# Editing a nanobody against a Streptomyces winged helix-turn-helix regulator

The target was a winged helix-turn-helix transcriptional regulator from an unclassified Streptomyces.

Target sequence: MTIAKDGPRLRSVQVADELRKELDAGKYVPGKKMPSIKDLAERFDVAEETVKKGLATLREERRIFSVPNRGHFVVDPDSEAGEATAGREDVLELISALRSEVRELNTRVAQLEERIDSGDA

Starting nanobody, numbered sequentially: QVQLQESGGGLVQAGGSLRLSCAASGSSGTIINSGWYRQAPGKEREFVAAILSSGSTSYADSVKGRFTISRDNAKNTVYLQMNSLKPEDTAVYYCAVRLDSRPYRYYWGQGTQVTVSS

Backbone model:
């Protein structure tokens, strides 16, 4: 997927979207380190700040987490939140799926709002 | 509860081919992602290939052009065709799936050994 060169907010959303697709496809094993900000910036041909914003979005979605001085790591849902019962784990996974859908919708709204704001400015 | 059984591993000379199979049974949901991963001795498990329910495929750079993932929905089985094998492909190969009922949880097979002699 090619990153469009529209304002920094739109590029950071596209970075997050591409990385989310890769996470969903299983490209990054749960618990493993994500590529560095520098490597991702080179890969996507964007500023490192744009990558940082994209990673922050994935961190808010609990798809990755940050370890000081070590970088970002893929969340492993089987190791998170302690030892919930099987029924609790099902509910937590449903909540995660719903949060992902809400994030997708919020991304679409943010893209539309950016276009409206540009026209009003 | 889904259970996975890998097969098709073995010993093969460099340049040879193998076809791995992963049969899924006992599923309580629709498989949305199937993939192959591998782990060489002393190394971390790494991504090899995945196929989504849409038919979209992804490959690790180290295997592109040599490996092909495919799926037979009638047999509920995922395959990994491995051609032009190299000694560095030596590893235990694991099948993994994700279900629509638990889209972030990986269900793993027990693994099948692939050994490529030089």
């Amino acid at each position: 997927m090619t990153i469009a060169k529209d304002g920094p907010r739109l590029r950071s959303v596209q970075v997050a979207d591409e990385l989310r697709k890769e996470l969903d496809a299983g490209k990054y094993v749960p618990g493993k380190k994500m590529p560095s900000i520098k490597d991702l910036a080179e890969r996507f041909d964007v500023a490192e700040e744009t990558v940082k914003k994209g990673l922050a979005t994935l961190r808010e979605e609990r798809r990755i987490f940050s370890v000081p001085n070590r970088g970002h790591f893929v969340v492993d849902p089987d190791s998170e939140a302690g030892e919930a019962t099987a029924g609790r784990e099902d509910v937590l996974e449903l909540i995660s799926a719903l949060r992902s859908e809400v994030r997708e919708l919020n991304t679409r709204v943010a893209q539309l709002e950016e276009r409206i704001d540009s026209g009003d400015a | 509860q889904v259970q996975l059984q890998e097969s098709g591993g073995g010993l093969v000379q460099a340049g040879g081919s193998l076809r791995l199979s992963c049969a899924a049974s006992g599923s309580s949901g629709t498989i949305i992602n199937s993939g192959w991963y591998r782990q060489a001795p002393g190394k971390e498990r790494e991504f090899v290939a995945a196929i989504l329910s849409s038919g979209s495929t992804s490959y690790a750079d180290s295997v592109k052009g040599r490996f092909t993932i495919s799926r037979d929905n009638a047999k509920n089985t995922v395959y990994l065709q491995m051609n032009s094998l190299k000694p560095e492909d030596t590893a235990v190969y694991y099948c993994a799936v994700r279900l629509d009922s638990r889209p972030y949880r990986y269900y793993w097979g027990q693994g099948t050994q692939v050994t490529v002699s030089s």

Every structure and every effect on binding described here was a computational prediction, not a measurement.

## Variant 1: histidine in place of Arg98

Histidine in place of Arg98, in the binder's CDR3, lowered predicted affinity. Neither this variant nor the starting design could be placed reliably on the target, so no contact explained the loss.

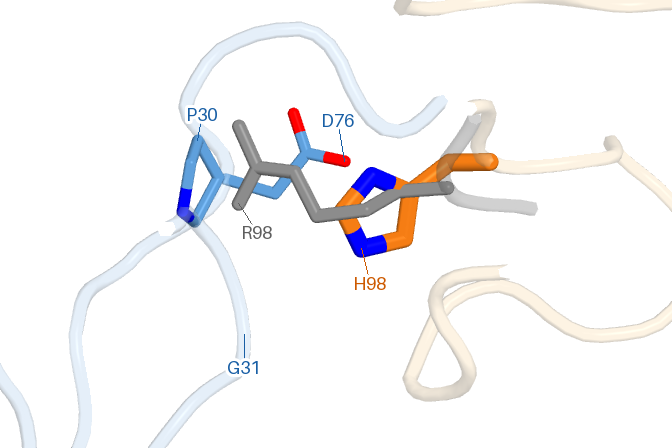
Histidine in place of Arg98 near the target's Pro30, Gly31 and Asp76, with the old side chain gray, the new one orange and target residues blue. Only one of the repeated predictions is pictured each time, with dashes for its possible hydrogen bonds; a bond that most other predictions lack is treated as absent in the text.

## Variant 2: valine in place of Pro103

With valine in place of the binder's Pro103, the modelled interaction got weaker. Removing proline can loosen a loop such as CDR3, but both poses were too uncertain to support that explanation.

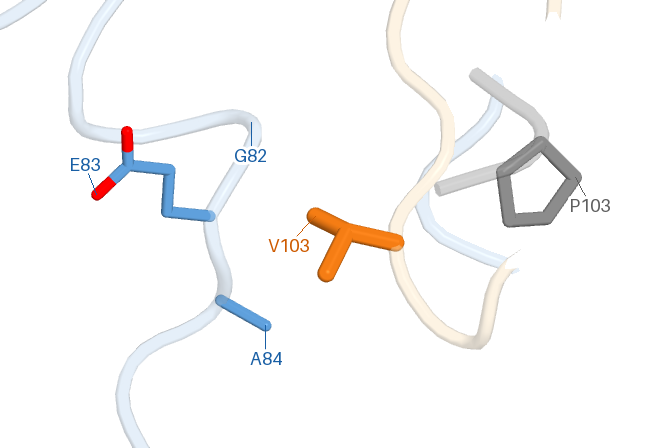
Valine in place of Pro103, overlaid near the target's Gly82, Glu83 and Ala84.

## Variant 3: tyrosine in place of Arg102

Tyrosine in place of Arg102 underperformed in silico. The edit traded a positive charge in CDR3 for an aromatic ring, with no dependable contacts on either side to compare.

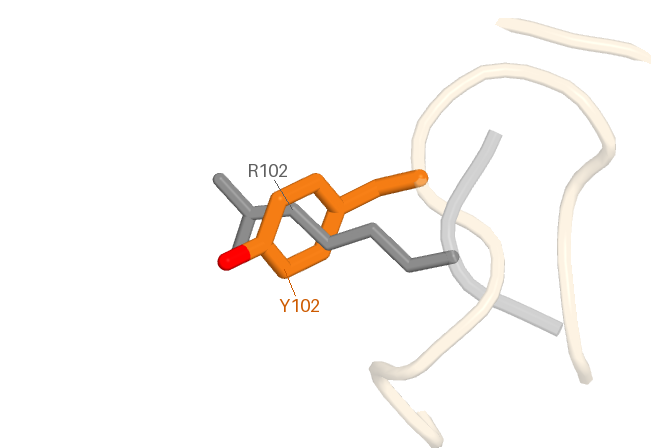
Tyrosine in place of Arg102, with no target residue close enough to draw.

## Variant 4: valine in place of Leu52

Predicted affinity fell with valine in place of Leu52. This shortened a hydrophobic side chain in the binder's CDR2, and the binding mode stayed unresolved.

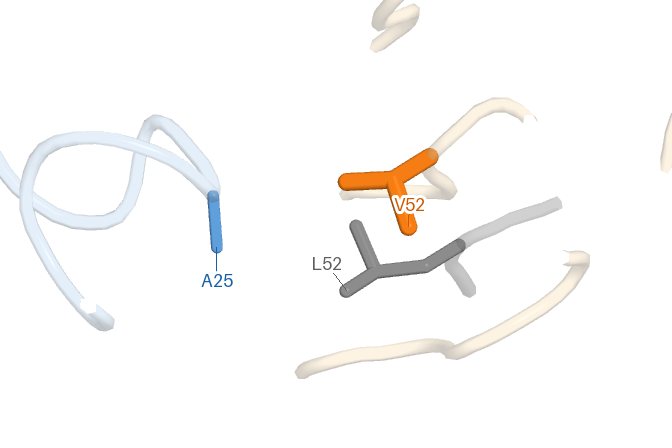
Valine in place of Leu52, beside the target's Ala25.

## Variant 5: asparagine in place of Arg105

Asparagine in place of CDR3's Arg105 weakened the modelled interaction. A long, charged side chain became short and neutral, but no trustworthy pose showed why that mattered. The starting design remained the running best.

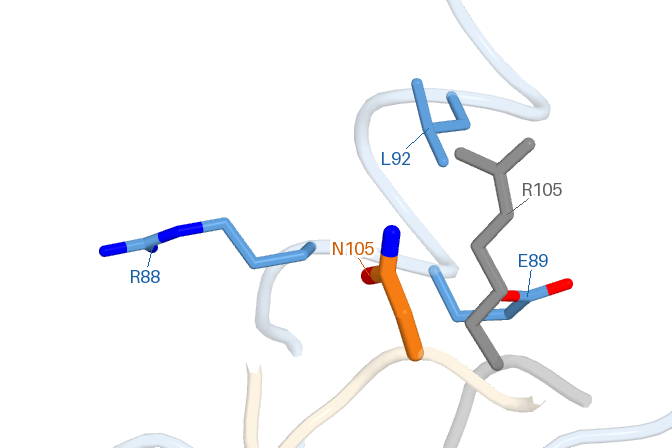
Asparagine in place of Arg105, overlaid near the target's Arg88, Glu89 and Leu92.

## Variant 6: tyrosine in place of Ser58

Tyrosine in place of Ser58, in CDR2, raised predicted affinity. The serine design had lacked a settled pose, whereas the tyrosine packed against the target's Ala25, at the end of a helix. A broad ring probably covered alanine's small nonpolar surface better than serine could. This variant became the running best.

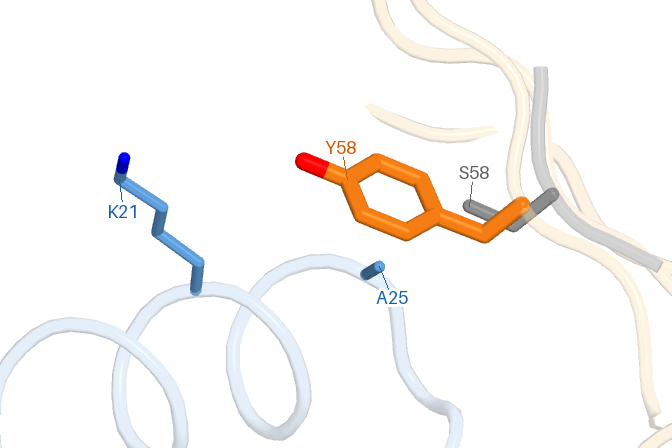
Tyrosine in place of Ser58, with the target's Lys21 and Ala25.

## Variant 7: histidine in place of Tyr104

The modelled interaction got weaker with histidine in place of Tyr104. This CDR3 tyrosine had rested against the target's Arg63, and the variant had no reliable pose. Tyrosine's larger, electron-rich ring may have been the better partner for arginine.

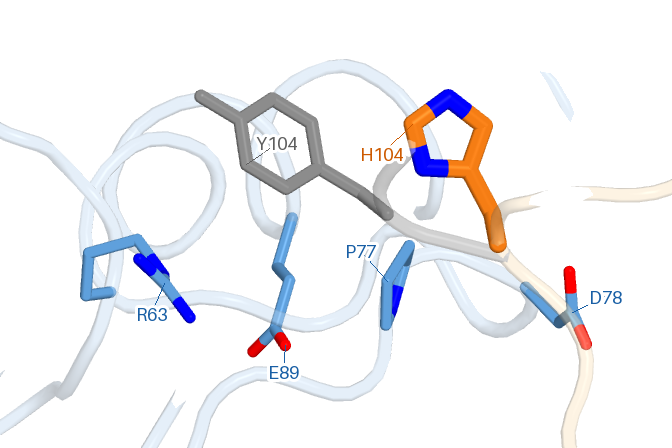
Histidine in place of Tyr104, with the target's Arg63, Pro77, Asp78 and Glu89.

## Variant 8: glycine in place of Ser101

Glycine in place of Ser101 underperformed the running best in silico. The serine had only grazed the target's Glu93, yet the pose became uncertain without it. So light a contact explained little, though glycine may have made CDR3 too flexible.

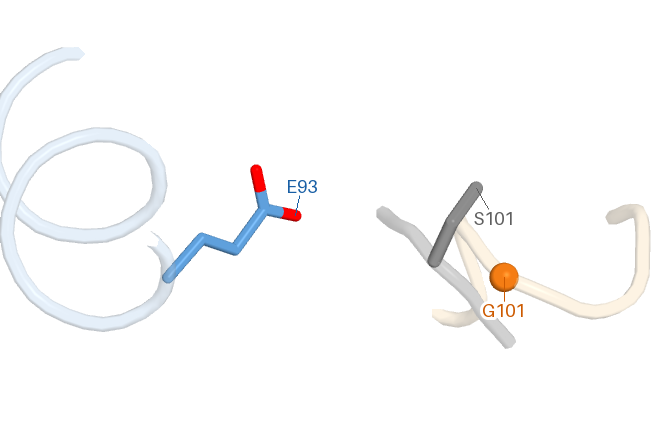
Glycine in place of Ser101, overlaid on the earlier pose beside the target's Glu93.

## Variant 9: aspartate in place of Tyr106

With aspartate in place of Tyr106, predicted affinity fell sharply. The CDR3 ring had lain against Gly26 and Pro30 in a target loop, and the variant found no convincing placement. Neither target residue could offset a negative charge, which plausibly made aspartate costly there.

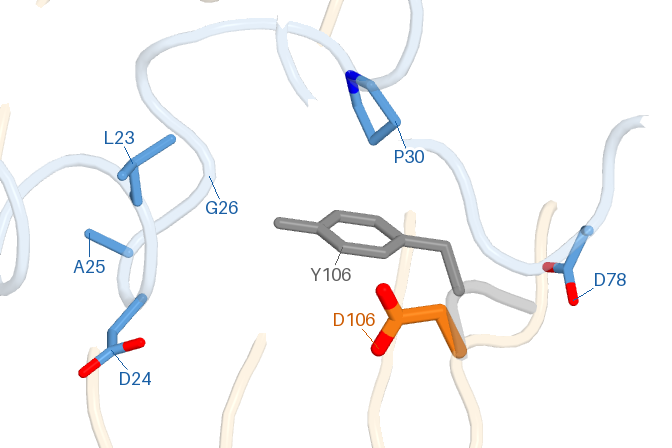
Aspartate in place of Tyr106, overlaid on the earlier pose near the target's Asp24, Gly26 and Pro30.

## Variant 10: aspartate in place of Asn33, glycine in place of Arg102

Aspartate in place of Asn33, together with glycine in place of Arg102, made the modelled interaction much weaker. In CDR1, Asn33 had hydrogen-bonded to the backbone of the target's Asp24 and Ala25 and packed against Ala25. In CDR3, Arg102 had formed salt bridges with the target's Asp90 and Glu93.

The variant had no dependable pose. A new negative charge near Asp24 or the removal of the salt bridges could have been responsible, and the two could not be separated.

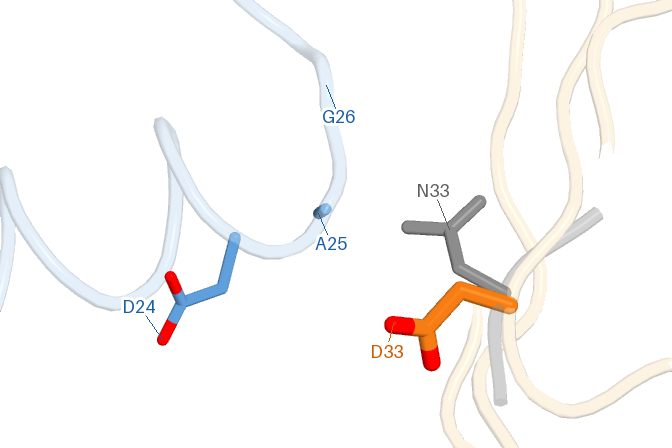
Aspartate in place of Asn33, overlaid on the earlier pose near the target's Asp24, Ala25 and Gly26.

## Variant 11: leucine in place of Asn33, asparagine in place of Tyr106

Leucine in place of Asn33, combined with asparagine in place of Tyr106, raised predicted affinity substantially. Leucine gave up the backbone hydrogen bonds but still packed against the target's Ala25. Asn106 kept the contact with the target's Pro30 and lost the one with Gly26. Elsewhere, the binder's Arg98 stopped packing against the target's Asp24 and bonding to its backbone.

These losses did not explain the gain. Leucine may have matched Ala25's nonpolar surface better, but neither edit was tried alone, so neither could take the credit. Both joined Tyr58 in the running best.

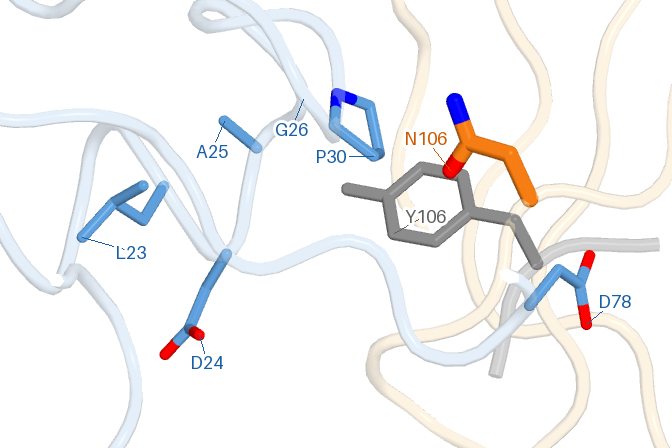
Asparagine in place of Tyr106, near the target's Asp24, Gly26 and Pro30.

## Variant 12: aspartate in place of Tyr58

Aspartate in place of Tyr58 underperformed by a wide margin in silico. The ring that had covered the target's Ala25 was gone, as was confidence in the pose. Both serine and aspartate fared worse than tyrosine, suggesting that this CDR2 position needed a large packing surface.

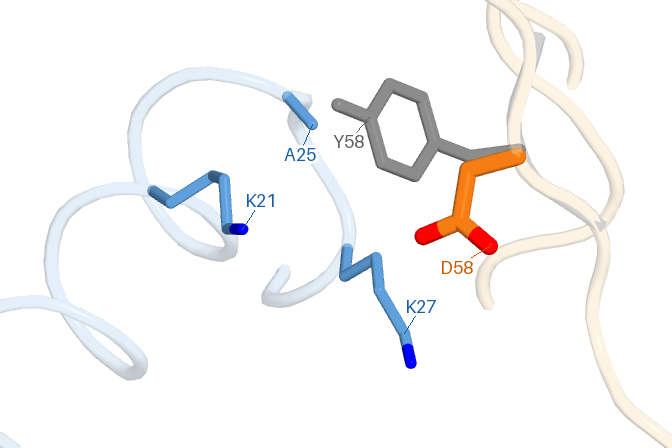
Aspartate in place of Tyr58, overlaid on the earlier pose with the target's Lys21, Ala25 and Lys27.

## Variant 13: phenylalanine in place of Leu33

Predicted affinity dropped steeply with phenylalanine in place of Leu33. Leucine had packed against the target's Ala25, while the variant could not be placed with confidence. Both side chains are hydrophobic, so the rigid, bulkier ring probably fitted poorly in this part of CDR1.

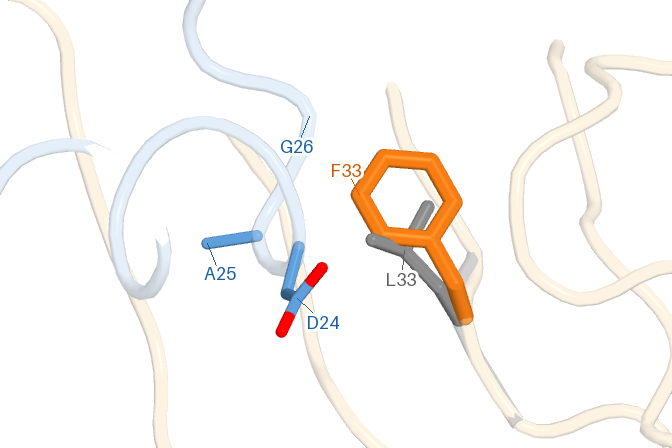
Phenylalanine in place of Leu33, overlaid on the earlier pose with the target's Asp24, Ala25 and Gly26.

## Variant 14: histidine in place of Arg98

Histidine in place of Arg98, this time in the running best carrying Leu33, Tyr58 and Asn106, greatly weakened the modelled interaction. The arginine had hydrogen-bonded to the backbone of the target's Leu23, despite lying near the like-charged Arg63. With histidine the pose was unresolved. Its shorter side chain probably could not reach that backbone, outweighing any relief from repulsion.

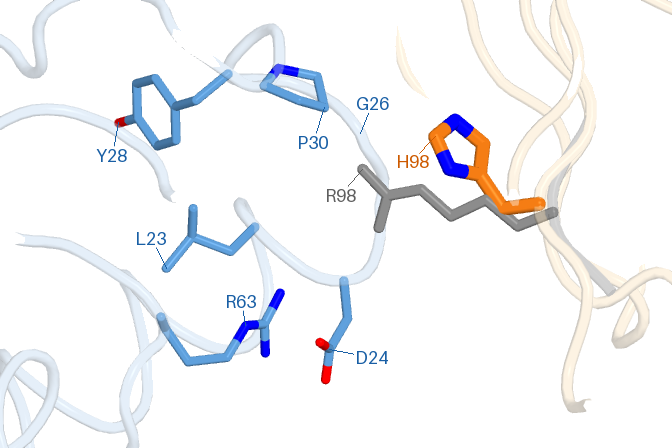
Histidine in place of Arg98, overlaid on the earlier pose near the target's Leu23, Asp24 and Arg63.

## Variant 15: threonine in place of Ala50

Threonine in place of Ala50, in CDR2, outperformed the running best in silico. Alanine had only brushed the target's Ala25, whereas threonine hydrogen-bonded to its backbone. Carbonyls at a helix end often lack partners, which a small hydroxyl-bearing side chain can supply. The binder's Tyr58 also gained packing against the target's Lys27. The edit was carried forward.

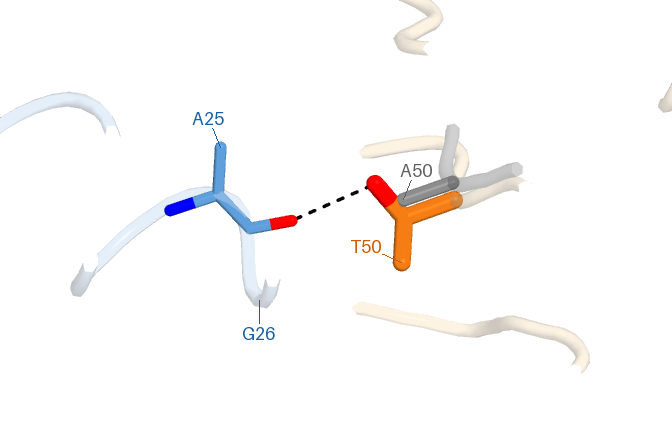
Threonine in place of Ala50, with the target's Ala25 and Gly26.

## Variant 16: glutamine in place of Arg98

With glutamine in place of Arg98, predicted affinity fell. The edit removed the charge near the target's Arg63, but the bond to the Leu23 backbone disappeared too, and glutamine made no consistent target contact. As with histidine, the likely shortfall was arginine's reach.

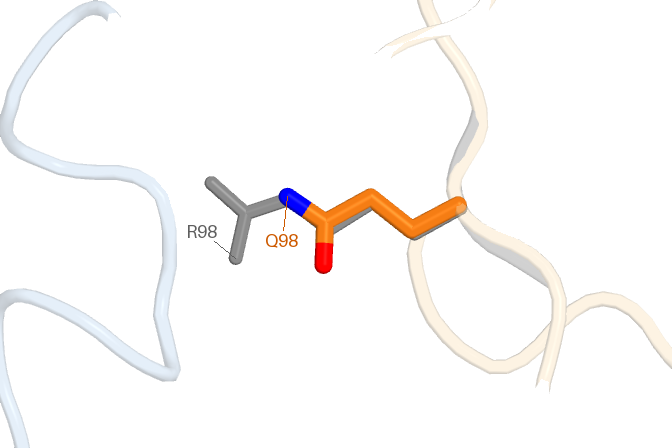
Glutamine in place of Arg98, with no target residue close enough to draw.

## The final design

Variant 15 was the best overall, carrying Leu33, Thr50, Tyr58 and Asn106. Its predicted affinity was far above that of the starting design, and its interface was modelled with confidence.

Final sequence: QVQLQESGGGLVQAGGSLRLSCAASGSSGTIILSGWYRQAPGKEREFVATILSSGSTYYADSVKGRFTISRDNAKNTVYLQMNSLKPEDTAVYYCAVRLDSRPYRNYWGQGTQVTVSS

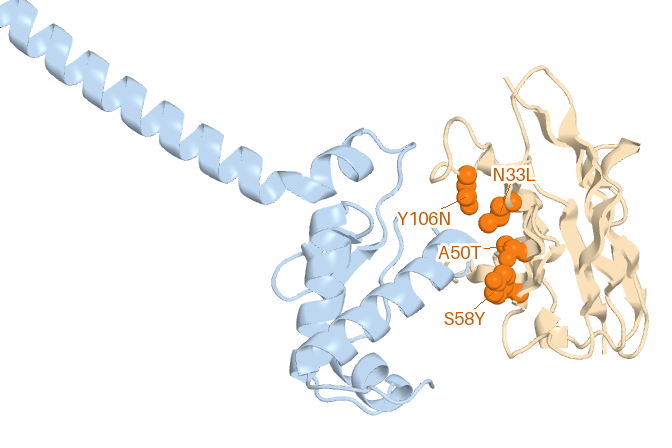
The final complex, with the target pale blue, the binder pale orange and the side chains that differ from the start as orange spheres.

## What the predictions favor for this target

The predictions favored a binder gathered around the target's helix end, Leu23 to Ala25, and the following loop. Ala25 was central. The binder met it with a medium-sized aliphatic side chain at position 33, a small hydrogen-bond donor at 50, and an aromatic ring at 58 that also reached the target's Lys27.

In CDR3, the preferred residues were arginine at 98, long enough to bond to the target's Leu23 backbone, and tyrosine at 104 against its Arg63. Arg105 packed against the target's Pro77 and Asp78 and formed a salt bridge with the latter. Neutral Asn106 lay against the target's Pro30, although its own contribution was never isolated.

The framework also took part, though it was never edited. Tyr37 bonded to the target's Gly26 backbone and packed against Val29, Phe47 covered the target's Gly26 and Lys27, and Glu44 rested against its Lys32.

The predictions argued against aspartate at binder positions 58 and 106, phenylalanine at 33, histidine at 104, and shortening Arg98, even to remove a nearby like charge.